Designing a minibinder for hypoxia-inducible factor-proline dioxygenase

The target is hypoxia-inducible factor-proline dioxygenase: MVACYPGNGMGYVRHVDNPHGDGRCVTCIYYLNRQWDSKVHGGILQIYPEGRPVVANIDPIFDRLLLFWSDRRNPHEVKPAYATRFAITVWYFDAKERAEAKGKHQLASAQKGASPPGTQANSPT

The starting binder is: QESFQIPLLKKLPSGKYKKVTVTVFIDEKYTDLSVRLSDPNVDVILIAVDGKTRIIIVDPQRDRKNQ

Structure prediction before any mutation:
């Protein structure tokens, strides 16, 4: 799955990708931004590992692959970006957790007649 | 131990493209990430919360170009 996250002069507030067990296990981000200077363009990804005072500061520079656990271990935010910030985001899923999450979604969606949501960010096309 | 692969395309000085594979390894306890690179010239950063923060930068010439 390929996703674009355009920069618009705003950041992304501190969040966890998978705080509630949706099946996402590893977050994989591949950055595409040539000539990126974070002092000018901003857009640094800051990660605050759970239980640690350490902040990891990641410049979104071209040809960089970033890997981290998707759950509550890695709260993170994107500082304001002042240029369009391109990245490809892919999640590797834990099969058991994903199956459990689909079960909960199917139960809730059955009240409305919805289909299973199982073709997510990693849909084969 | 689980693993998965991330395929990347790397542009060579010749103008041709080379497929580079990053293999990601997940331990059985889901506490550590590690990688194996088919080409050492890939900029990969790993963040592991339960043990170590690991940063792997395998192309020093790329770091000079990023100044």
């Amino acid at each position: 799955m390929v996703a674009c996250y355009p920069g618009n002069g705003m950041g992304y507030v501190r969040h966890v990708d998978n705080p509630h067990g949706d099946g996402r296990c590893v977050t994989c981000i591949y950055y595409l931004n040539r000539q990126w200077d974070s002092k000018v363009h901003g857009g640094i990804l800051q990660i605050y590992p759970e239980g640690r005072p350490v902040v990891a500061n990641i410049d979104p520079i071209f040809d960089r692959l970033l890997l981290f656990w998707s759950d509550r271990r890695n709260p993170h935010e994107v500082k304001p970006a002042y240029a369009t910030r391109f990245a490809i985001t892919v999640w590797y899923f834990d099969a058991k957790e994903r199956a459990e999450a689909k079960g909960k979604h199917q139960l809730a969606s059955a009240q409305k007649g919805a289909s299973p949501p199982g073709t997510q960010a990693n849909s084969p096309t | 131990q689980e693993s998965f692969q991330i395929p990347l395309l790397k542009k060579l000085p010749s103008g041709k493209y080379k497929k580079v594979t990053v293999t990601v390894f997940i331990d059985e306890k889901y506490t550590d990430l590690s990688v194996r690179l088919s080409d050492p010239n890939v900029d990969v950063i790993l963040i592991a919360v339960d043990g170590k923060t690991r940063i792997i930068i395998v192309d020093p010439q790329r770091d000079r170009k990023n100044q």

Every structure and binding effect described here is a computed prediction, and none has been measured.

Q: Is the F4M candidate predicted to bind better than the starting design?

A: No, it is predicted to be far worse. Phe4, on the binder's first strand, rests against the target's Val26, Cys28 and Tyr92. With methionine there, no reliable bound arrangement emerges. Both side chains are hydrophobic, so the ring's size and rigidity probably matter.

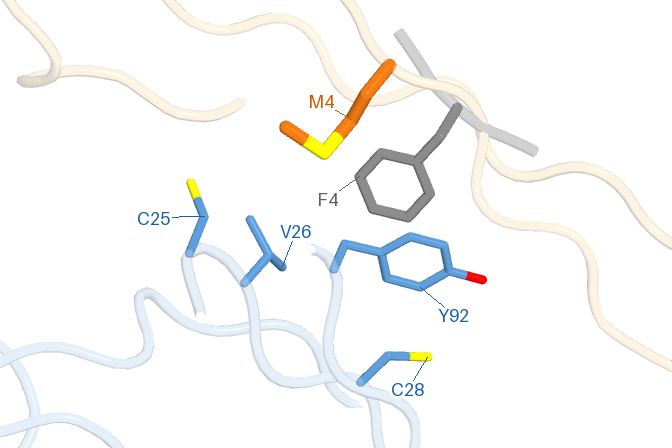
F4M beside target Cys25, Val26, Cys28 and Tyr92, with the old side chain in gray, the new one in orange and target residues in blue. Each close-up shows one of several predicted models, with close polar atoms joined by dashes; the text goes by what most predictions agree on, which may be fewer bonds.

Q: Is the T31R candidate expected to be a poorer binder than the starting design?

A: Yes, it is modelled as poorer. Binder loop residue 31 only grazes the target's Trp69 and Arg73, whether it is threonine or arginine. Nearby, binder Leu33 loses contact with target Phe68, so the larger side chain may disturb the loop while adding nothing.

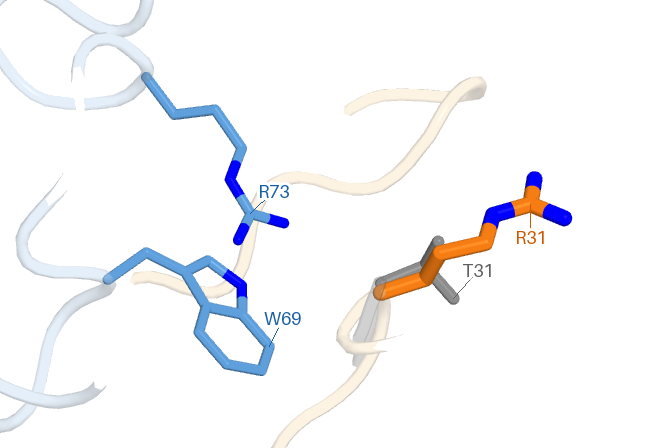
T31R beside target Trp69 and Arg73.

Q: True or false: the F4L candidate is predicted to bind less tightly than the starting design.

A: True, predicted binding is much weaker. Leucine replaces the ring lying against target Val26, Cys28 and Tyr92, and the binder can no longer be placed with confidence. As with methionine, hydrophobicity alone seems insufficient here.

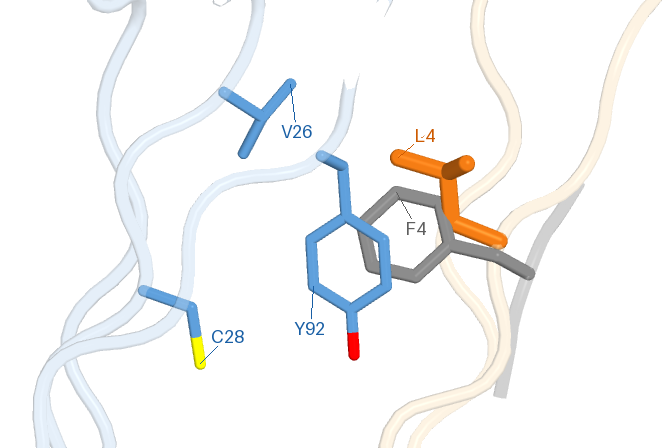
F4L with target Val26, Cys28 and Tyr92.

Q: Could L33Q and N66H give the binder a tighter predicted hold?

A: No, the computed hold is far looser. Both binder residues sit in loops, Leu33 against target Val26, Phe68 and Trp69, and Asn66 against target Ile61. The candidate has no trustworthy pose. Putting polar glutamine into a hydrophobic patch is a plausible cause, but the two changes cannot be separated.

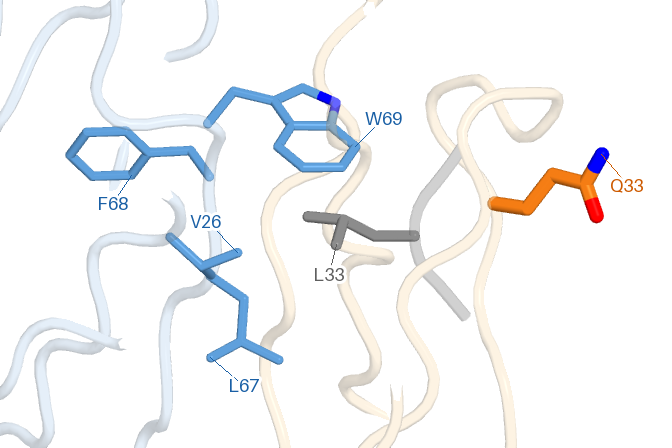
L33Q, laid onto the earlier design's pose, with target Val26, Leu67, Phe68 and Trp69.

Q: Is the I45E candidate predicted to be the better binder?

A: Yes, it is predicted to be far better, and it becomes the best design so far. Ile45, on the binder's fourth strand, lies against target Ile58, Arg64 and Leu66, with its backbone hydrogen bonded to target Leu65 and Leu67. Glu45 makes no lasting contact, and the binder shifts. Its fifth strand now pairs with the target's backbone, its Leu8 reaches target Leu65, and its Tyr30 hydrogen bonds to target Asp94.

The move has costs. Binder Glu2 trades a hydrogen bond with target Tyr92 for a place near the similarly charged Asp94, binder Lys10 loses its salt bridge to target Asp63, and binder Leu33 leaves target Val26. Glutamate is costly to bury, so it may help indirectly, by steering the binder into an arrangement that fits better overall. The next changes are made on top of I45E.

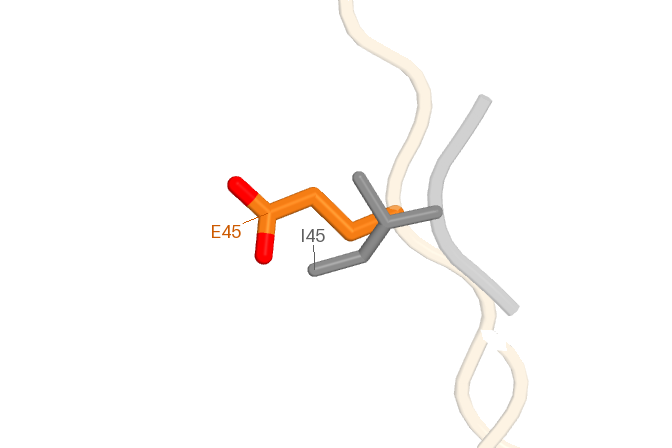
I45E, with the old binder laid onto the new pose.

Q: Is the E2M candidate modelled as a poorer binder than the best design so far?

A: No, it is predicted to be equivalent, and the change is not kept. Methionine removes the first strand's negative charge near target Asp94 and just brushes target Tyr92. That repulsion apparently costs little.

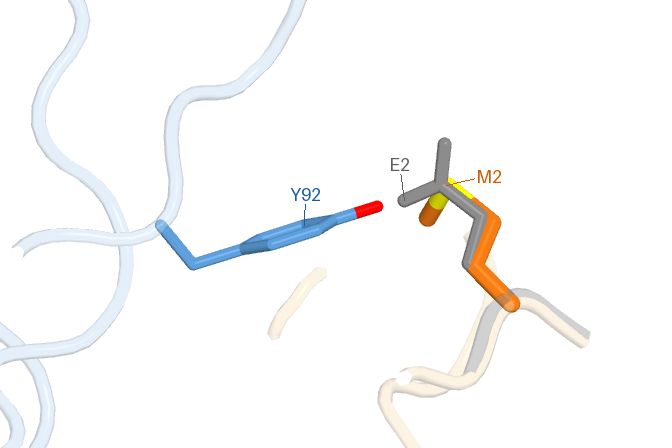
E2M beside target Tyr92.

Q: True or false: E2I weakens predicted binding relative to the best design so far.

A: False, computed binding is roughly equal, so Glu2 stays. Isoleucine also removes the charge near target Asp94, and it settles against target Tyr92, while binder Arg54 gains a backbone hydrogen bond with target Asn74. Added contacts do not always make a better design.

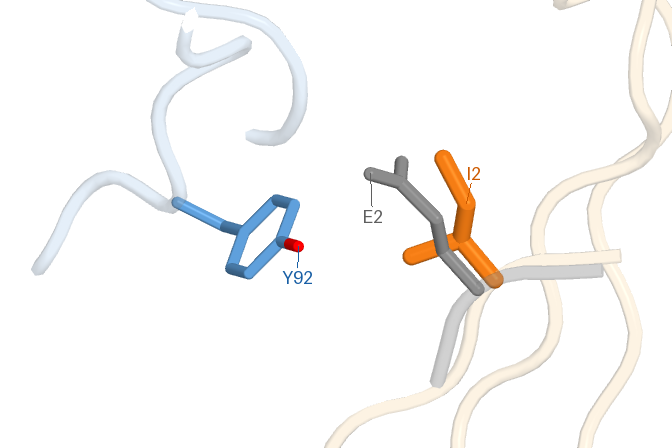
E2I next to target Tyr92.

Q: Could L9I and I57S tighten the modelled hold on the target?

A: No, the predicted hold is much looser. Binder Leu9, on the first strand, has only a glancing contact with target Asp63 to lose. Binder Ile57, on the fifth, nestles against target Ile58 and Arg64, which serine fails to engage. The pose shifts, gaining some polar contacts but losing hydrophobic ones from binder Leu8, Ile26 and Leu33. Removing Ile57's bulk is the likelier cause, though it is not tested alone.

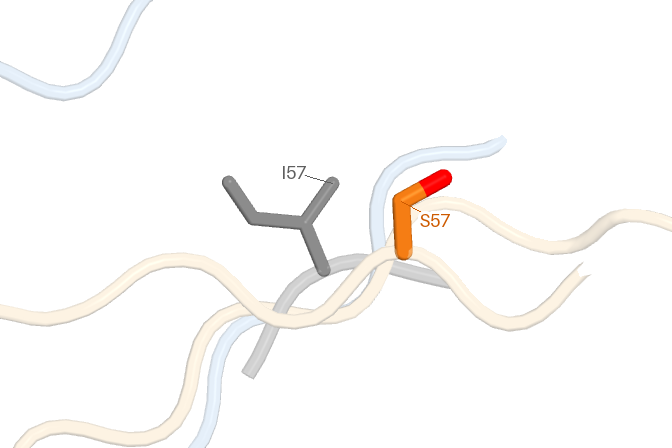
I57S, with the old binder superimposed on the new pose.

Q: Is the R62Y candidate predicted to outperform the best design so far?

A: No, it is predicted to be comparable and is not carried forward. Arg62, in a binder loop, sits near the target's positively charged Arg64. Tyrosine removes that pairing and skims target Ile61. Again, relieving a like-charge encounter makes little difference.

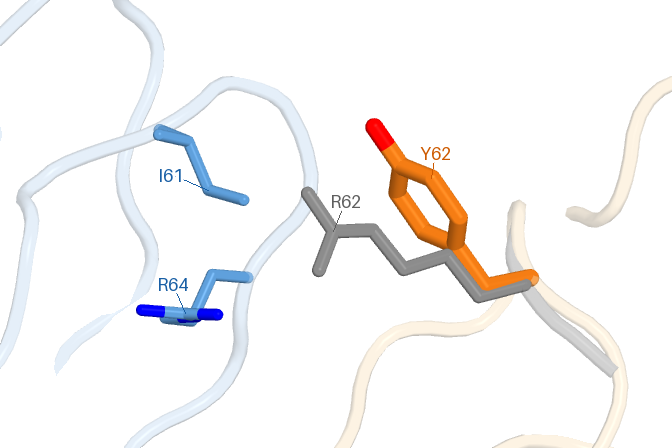
R62Y with target Ile61 and Arg64.

Q: Do I47F and R62L make a poorer predicted binder than the best design so far?

A: No, the two designs are computed to be equivalent, and neither change is kept. On the binder's fourth strand, Ile47 hardly reaches target Ala56, whereas phenylalanine lies against target Pro49, Val54 and Ala56. Binder Leu62 removes the charge near target Arg64 but finds no stable partner. The extra hydrophobic contact brings no evident benefit in this combination.

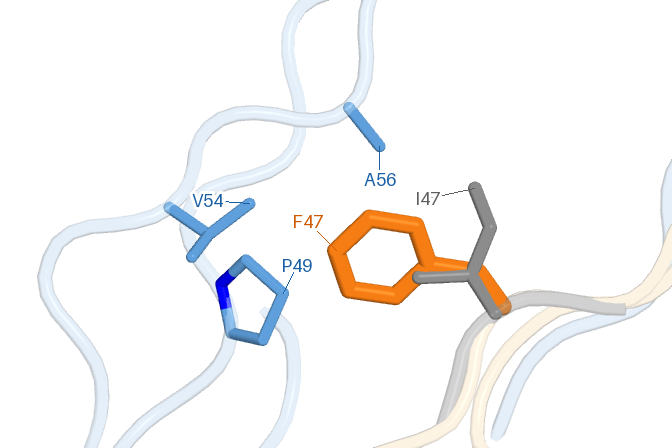
I47F with target Pro49, Val54 and Ala56.

Q: True or false: with T31V and I47V, the binder is expected to bind less tightly.

A: True, it is predicted to bind far less tightly, and its placement becomes uncertain. Before the changes, binder Thr31 only brushes target Trp69 and Arg73, and binder Ile47 only brushes target Ala56. Such light contacts do not explain so large a loss.

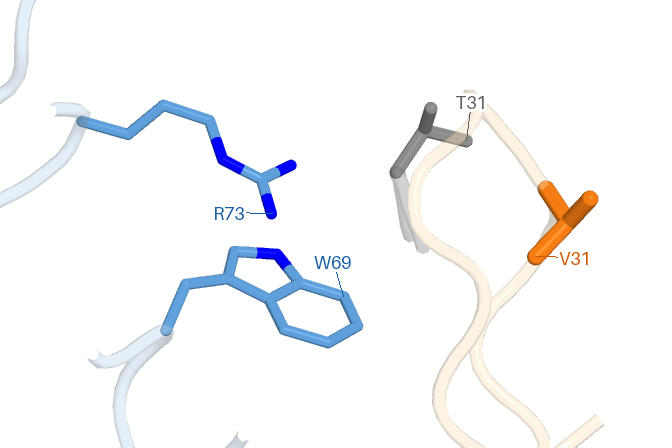
T31V, laid onto the earlier design's pose, beside target Trp69 and Arg73.

Q: Could I47T and I57A give a firmer predicted hold?

A: No, the modelled hold is far looser. Binder Thr47 exchanges a faint contact with target Ala56 for a backbone hydrogen bond to target Leu65, while binder Ala57 gives up target Ile58 and Arg64. The pose moves, and binder Leu8, Ile26 and Leu33 lose the same contacts as in the L9I and I57S candidate. This suggests that Ile57 anchors the arrangement, although both tests include a second change.

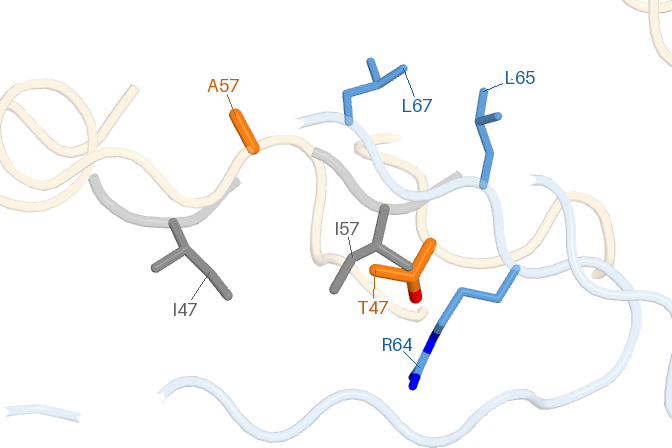
I47T and I57A, with the old binder laid onto the new pose, near target Arg64, Leu65 and Leu67.

Q: Is the candidate with Y30K and I56N predicted to be the better binder?

A: No, it is predicted to be far worse. In the binder's loop, Lys30 keeps tyrosine's contacts with target Cys25, Trp69 and Arg73, and turns the hydrogen bond with target Asp94 into a salt bridge. On the fifth strand, however, Asn56 loses both the backbone pairing and the side-chain contact that Ile56 makes with target Leu67. The binder shifts, and new salt bridges to target Asp63 and Arg64 do not compensate. Asparagine, polar and less suited to strands, is the stronger suspect.

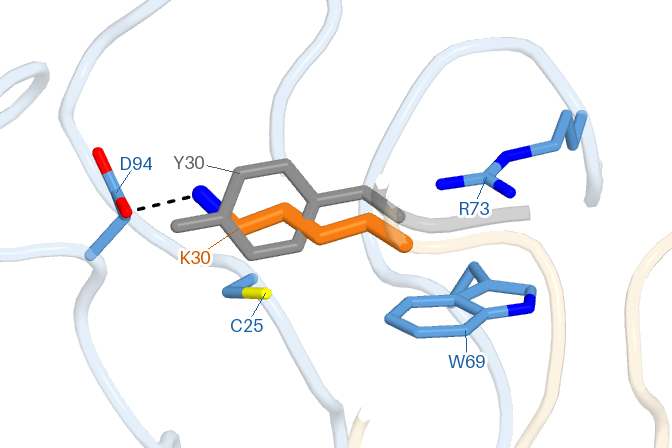
Y30K with target Cys25, Trp69, Arg73 and Asp94.

Q: Is the I6M candidate expected to be a poorer binder than the best design so far?

A: No, it is an equivalent binder by prediction, and Ile6 stays. Either side chain reaches from the binder's first strand to target Cys28 and Leu65. This hydrophobic position seems less particular about shape than position 4.

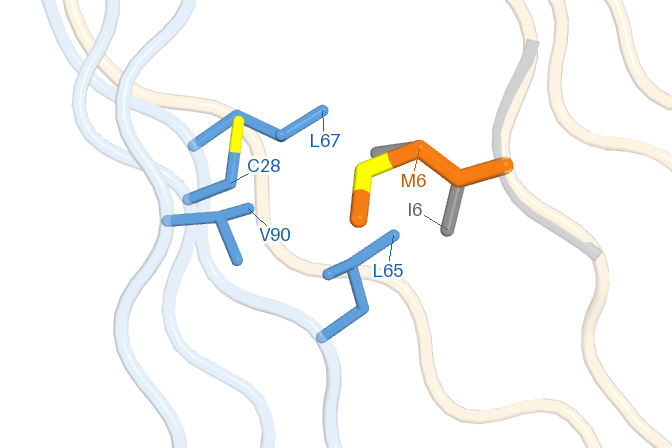
I6M among target Cys28, Leu65, Leu67 and Val90.

Q: True or false: I26M and R54S together reduce predicted binding.

A: False, modelled binding is about the same, and neither is adopted. On the binder's second strand, Met26 keeps isoleucine's contacts with target Trp69 and Tyr92 but loses Val26. On the fifth, Arg54 hydrogen bonds to the backbone of target Glu50 and leans on target Trp69 and the like-charged Arg73. Serine gives these up, keeps the backbone pairing with Trp69 and hydrogen bonds to target Asn74. Binder Thr53 also loses a hydrogen bond to Trp69, so gains and losses may cancel.

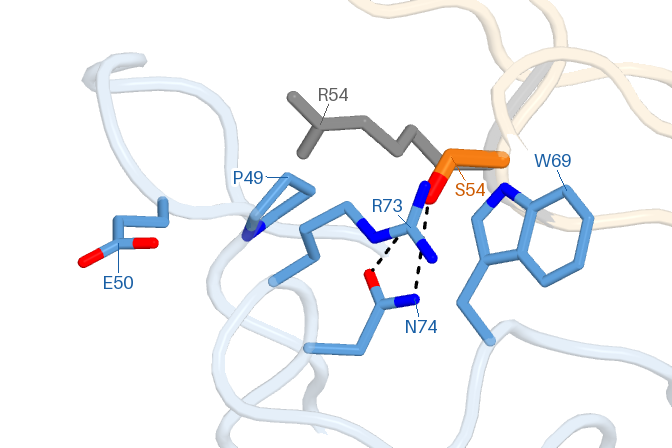
R54S with target Pro49, Glu50, Trp69, Arg73 and Asn74.

Q: Could F4L and L33Y strengthen the computed hold?

A: No, the predicted hold is much looser, with no dependable pose. The changes remove the binder's ring from target Val26, Cys28 and Tyr92, and enlarge the loop residue facing target Phe68 and Trp69. F4L alone is very damaging in the starting design, so it could be enough to explain this.

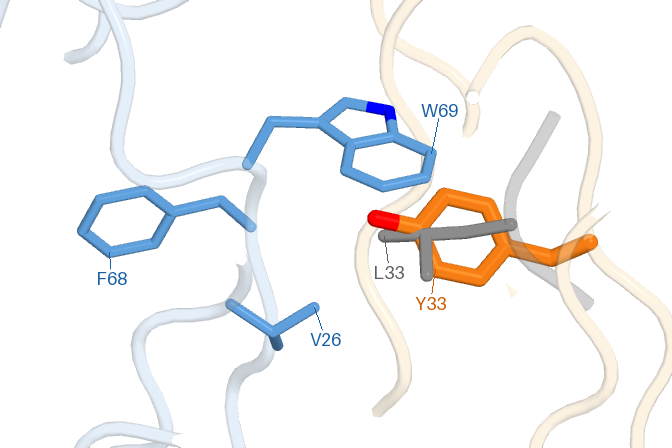
L33Y near target Val26, Phe68 and Trp69.

Q: Is the candidate with L9E and L33Y predicted to beat the best design so far?

A: No, it is predicted to be far worse. Binder Glu9 loses leucine's slight contact with target Asp63. Binder Tyr33 keeps target Trp69 but swaps Phe68 for Leu67, hydrogen bonding to its backbone. Binder Leu8, Ile26 and Thr53 all lose contacts. Tyrosine may be too bulky here, or glutamate may be unwelcome near the acidic Asp63.

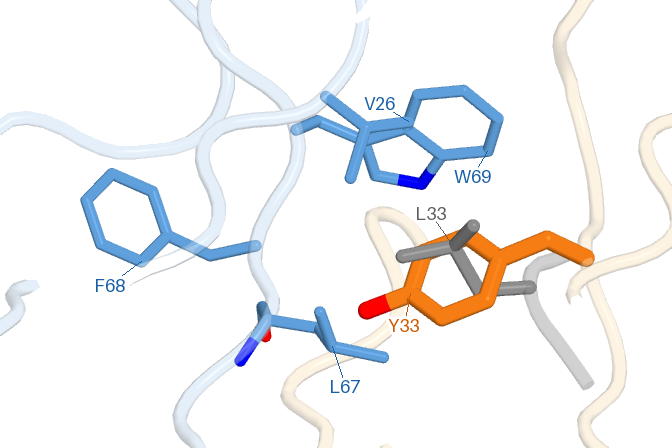
L33Y with target Val26, Leu67, Phe68 and Trp69.

Q: Is the candidate with Y30K and R54T modelled as a poorer binder than the best design so far?

A: No, it is predicted to be a better binder, and both changes are kept. Binder Lys30 replaces tyrosine's hydrogen bond to target Asp94 with a salt bridge, retaining target Trp69 and Arg73 but not Cys25. Binder Thr54 keeps the backbone pairing with target Trp69 and trades arginine's side-chain contacts for a hydrogen bond to target Asn74. Binder Leu33 loses touch with target Phe68.

Better charge matching may explain the gain, since a positive charge arrives beside target Asp94 and another leaves target Arg73. Threonine also suits strands. Neither change can be credited alone, but the result supports I56N as the problem in the earlier Y30K candidate.

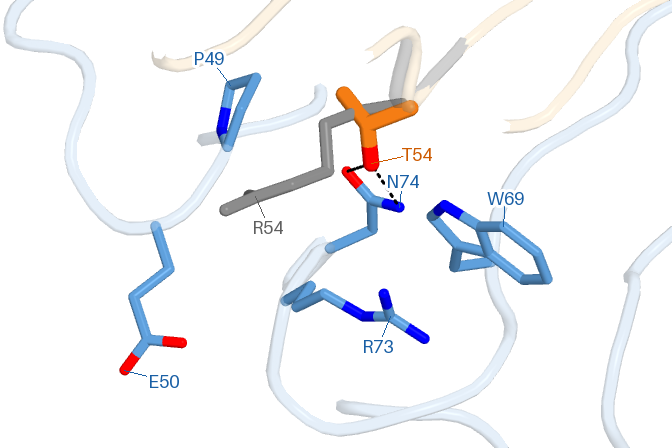
R54T with target Pro49, Glu50, Trp69, Arg73 and Asn74.

The best design overall carries Y30K, I45E and R54T, and is predicted to bind far better than the start, with a confidently modelled interface: QESFQIPLLKKLPSGKYKKVTVTVFIDEKKTDLSVRLSDPNVDVELIAVDGKTTIIIVDPQRDRKNQ

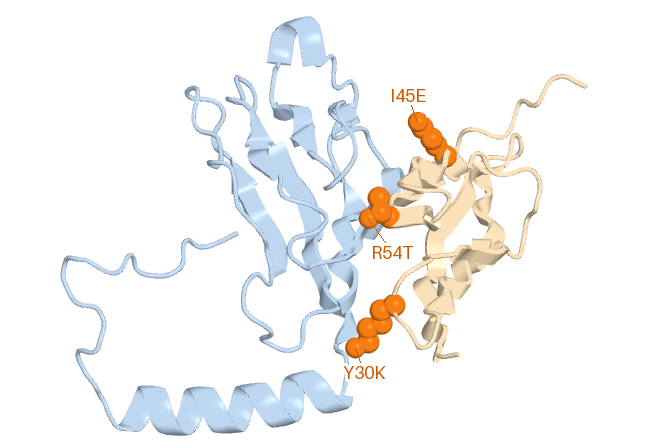
The final complex, with the target in pale blue, the binder in pale orange and side chains that differ from the start as orange spheres.

The predictions favor a binder that covers the target's hydrophobic strand surface and pairs a strand with the backbone of target Leu65, Leu67 and Trp69. Binder Val58, Ile56 and Thr54 supply that pairing, in an arrangement that appears once position 45 is glutamate. For side chains, they favor phenylalanine at binder position 4, leucine at 33, and probably branched hydrophobic residues at 56 and 57. Hydrophobic residues at 6, 8, 22, 24 and 26 complete the surface, with methionine tolerated at 6 and, alongside R54S, at 26. Lysine at 30 and threonine at 54 together suit the polar patch around target Arg73, Asn74 and Asp94.

Changes at binder positions 2 and 62 offer little predicted benefit. The predictions argue against methionine or leucine at 4 and arginine at 31. With less certainty, because these changes come in pairs, they also argue against glutamine or tyrosine at 33, asparagine at 56 and small side chains at 57.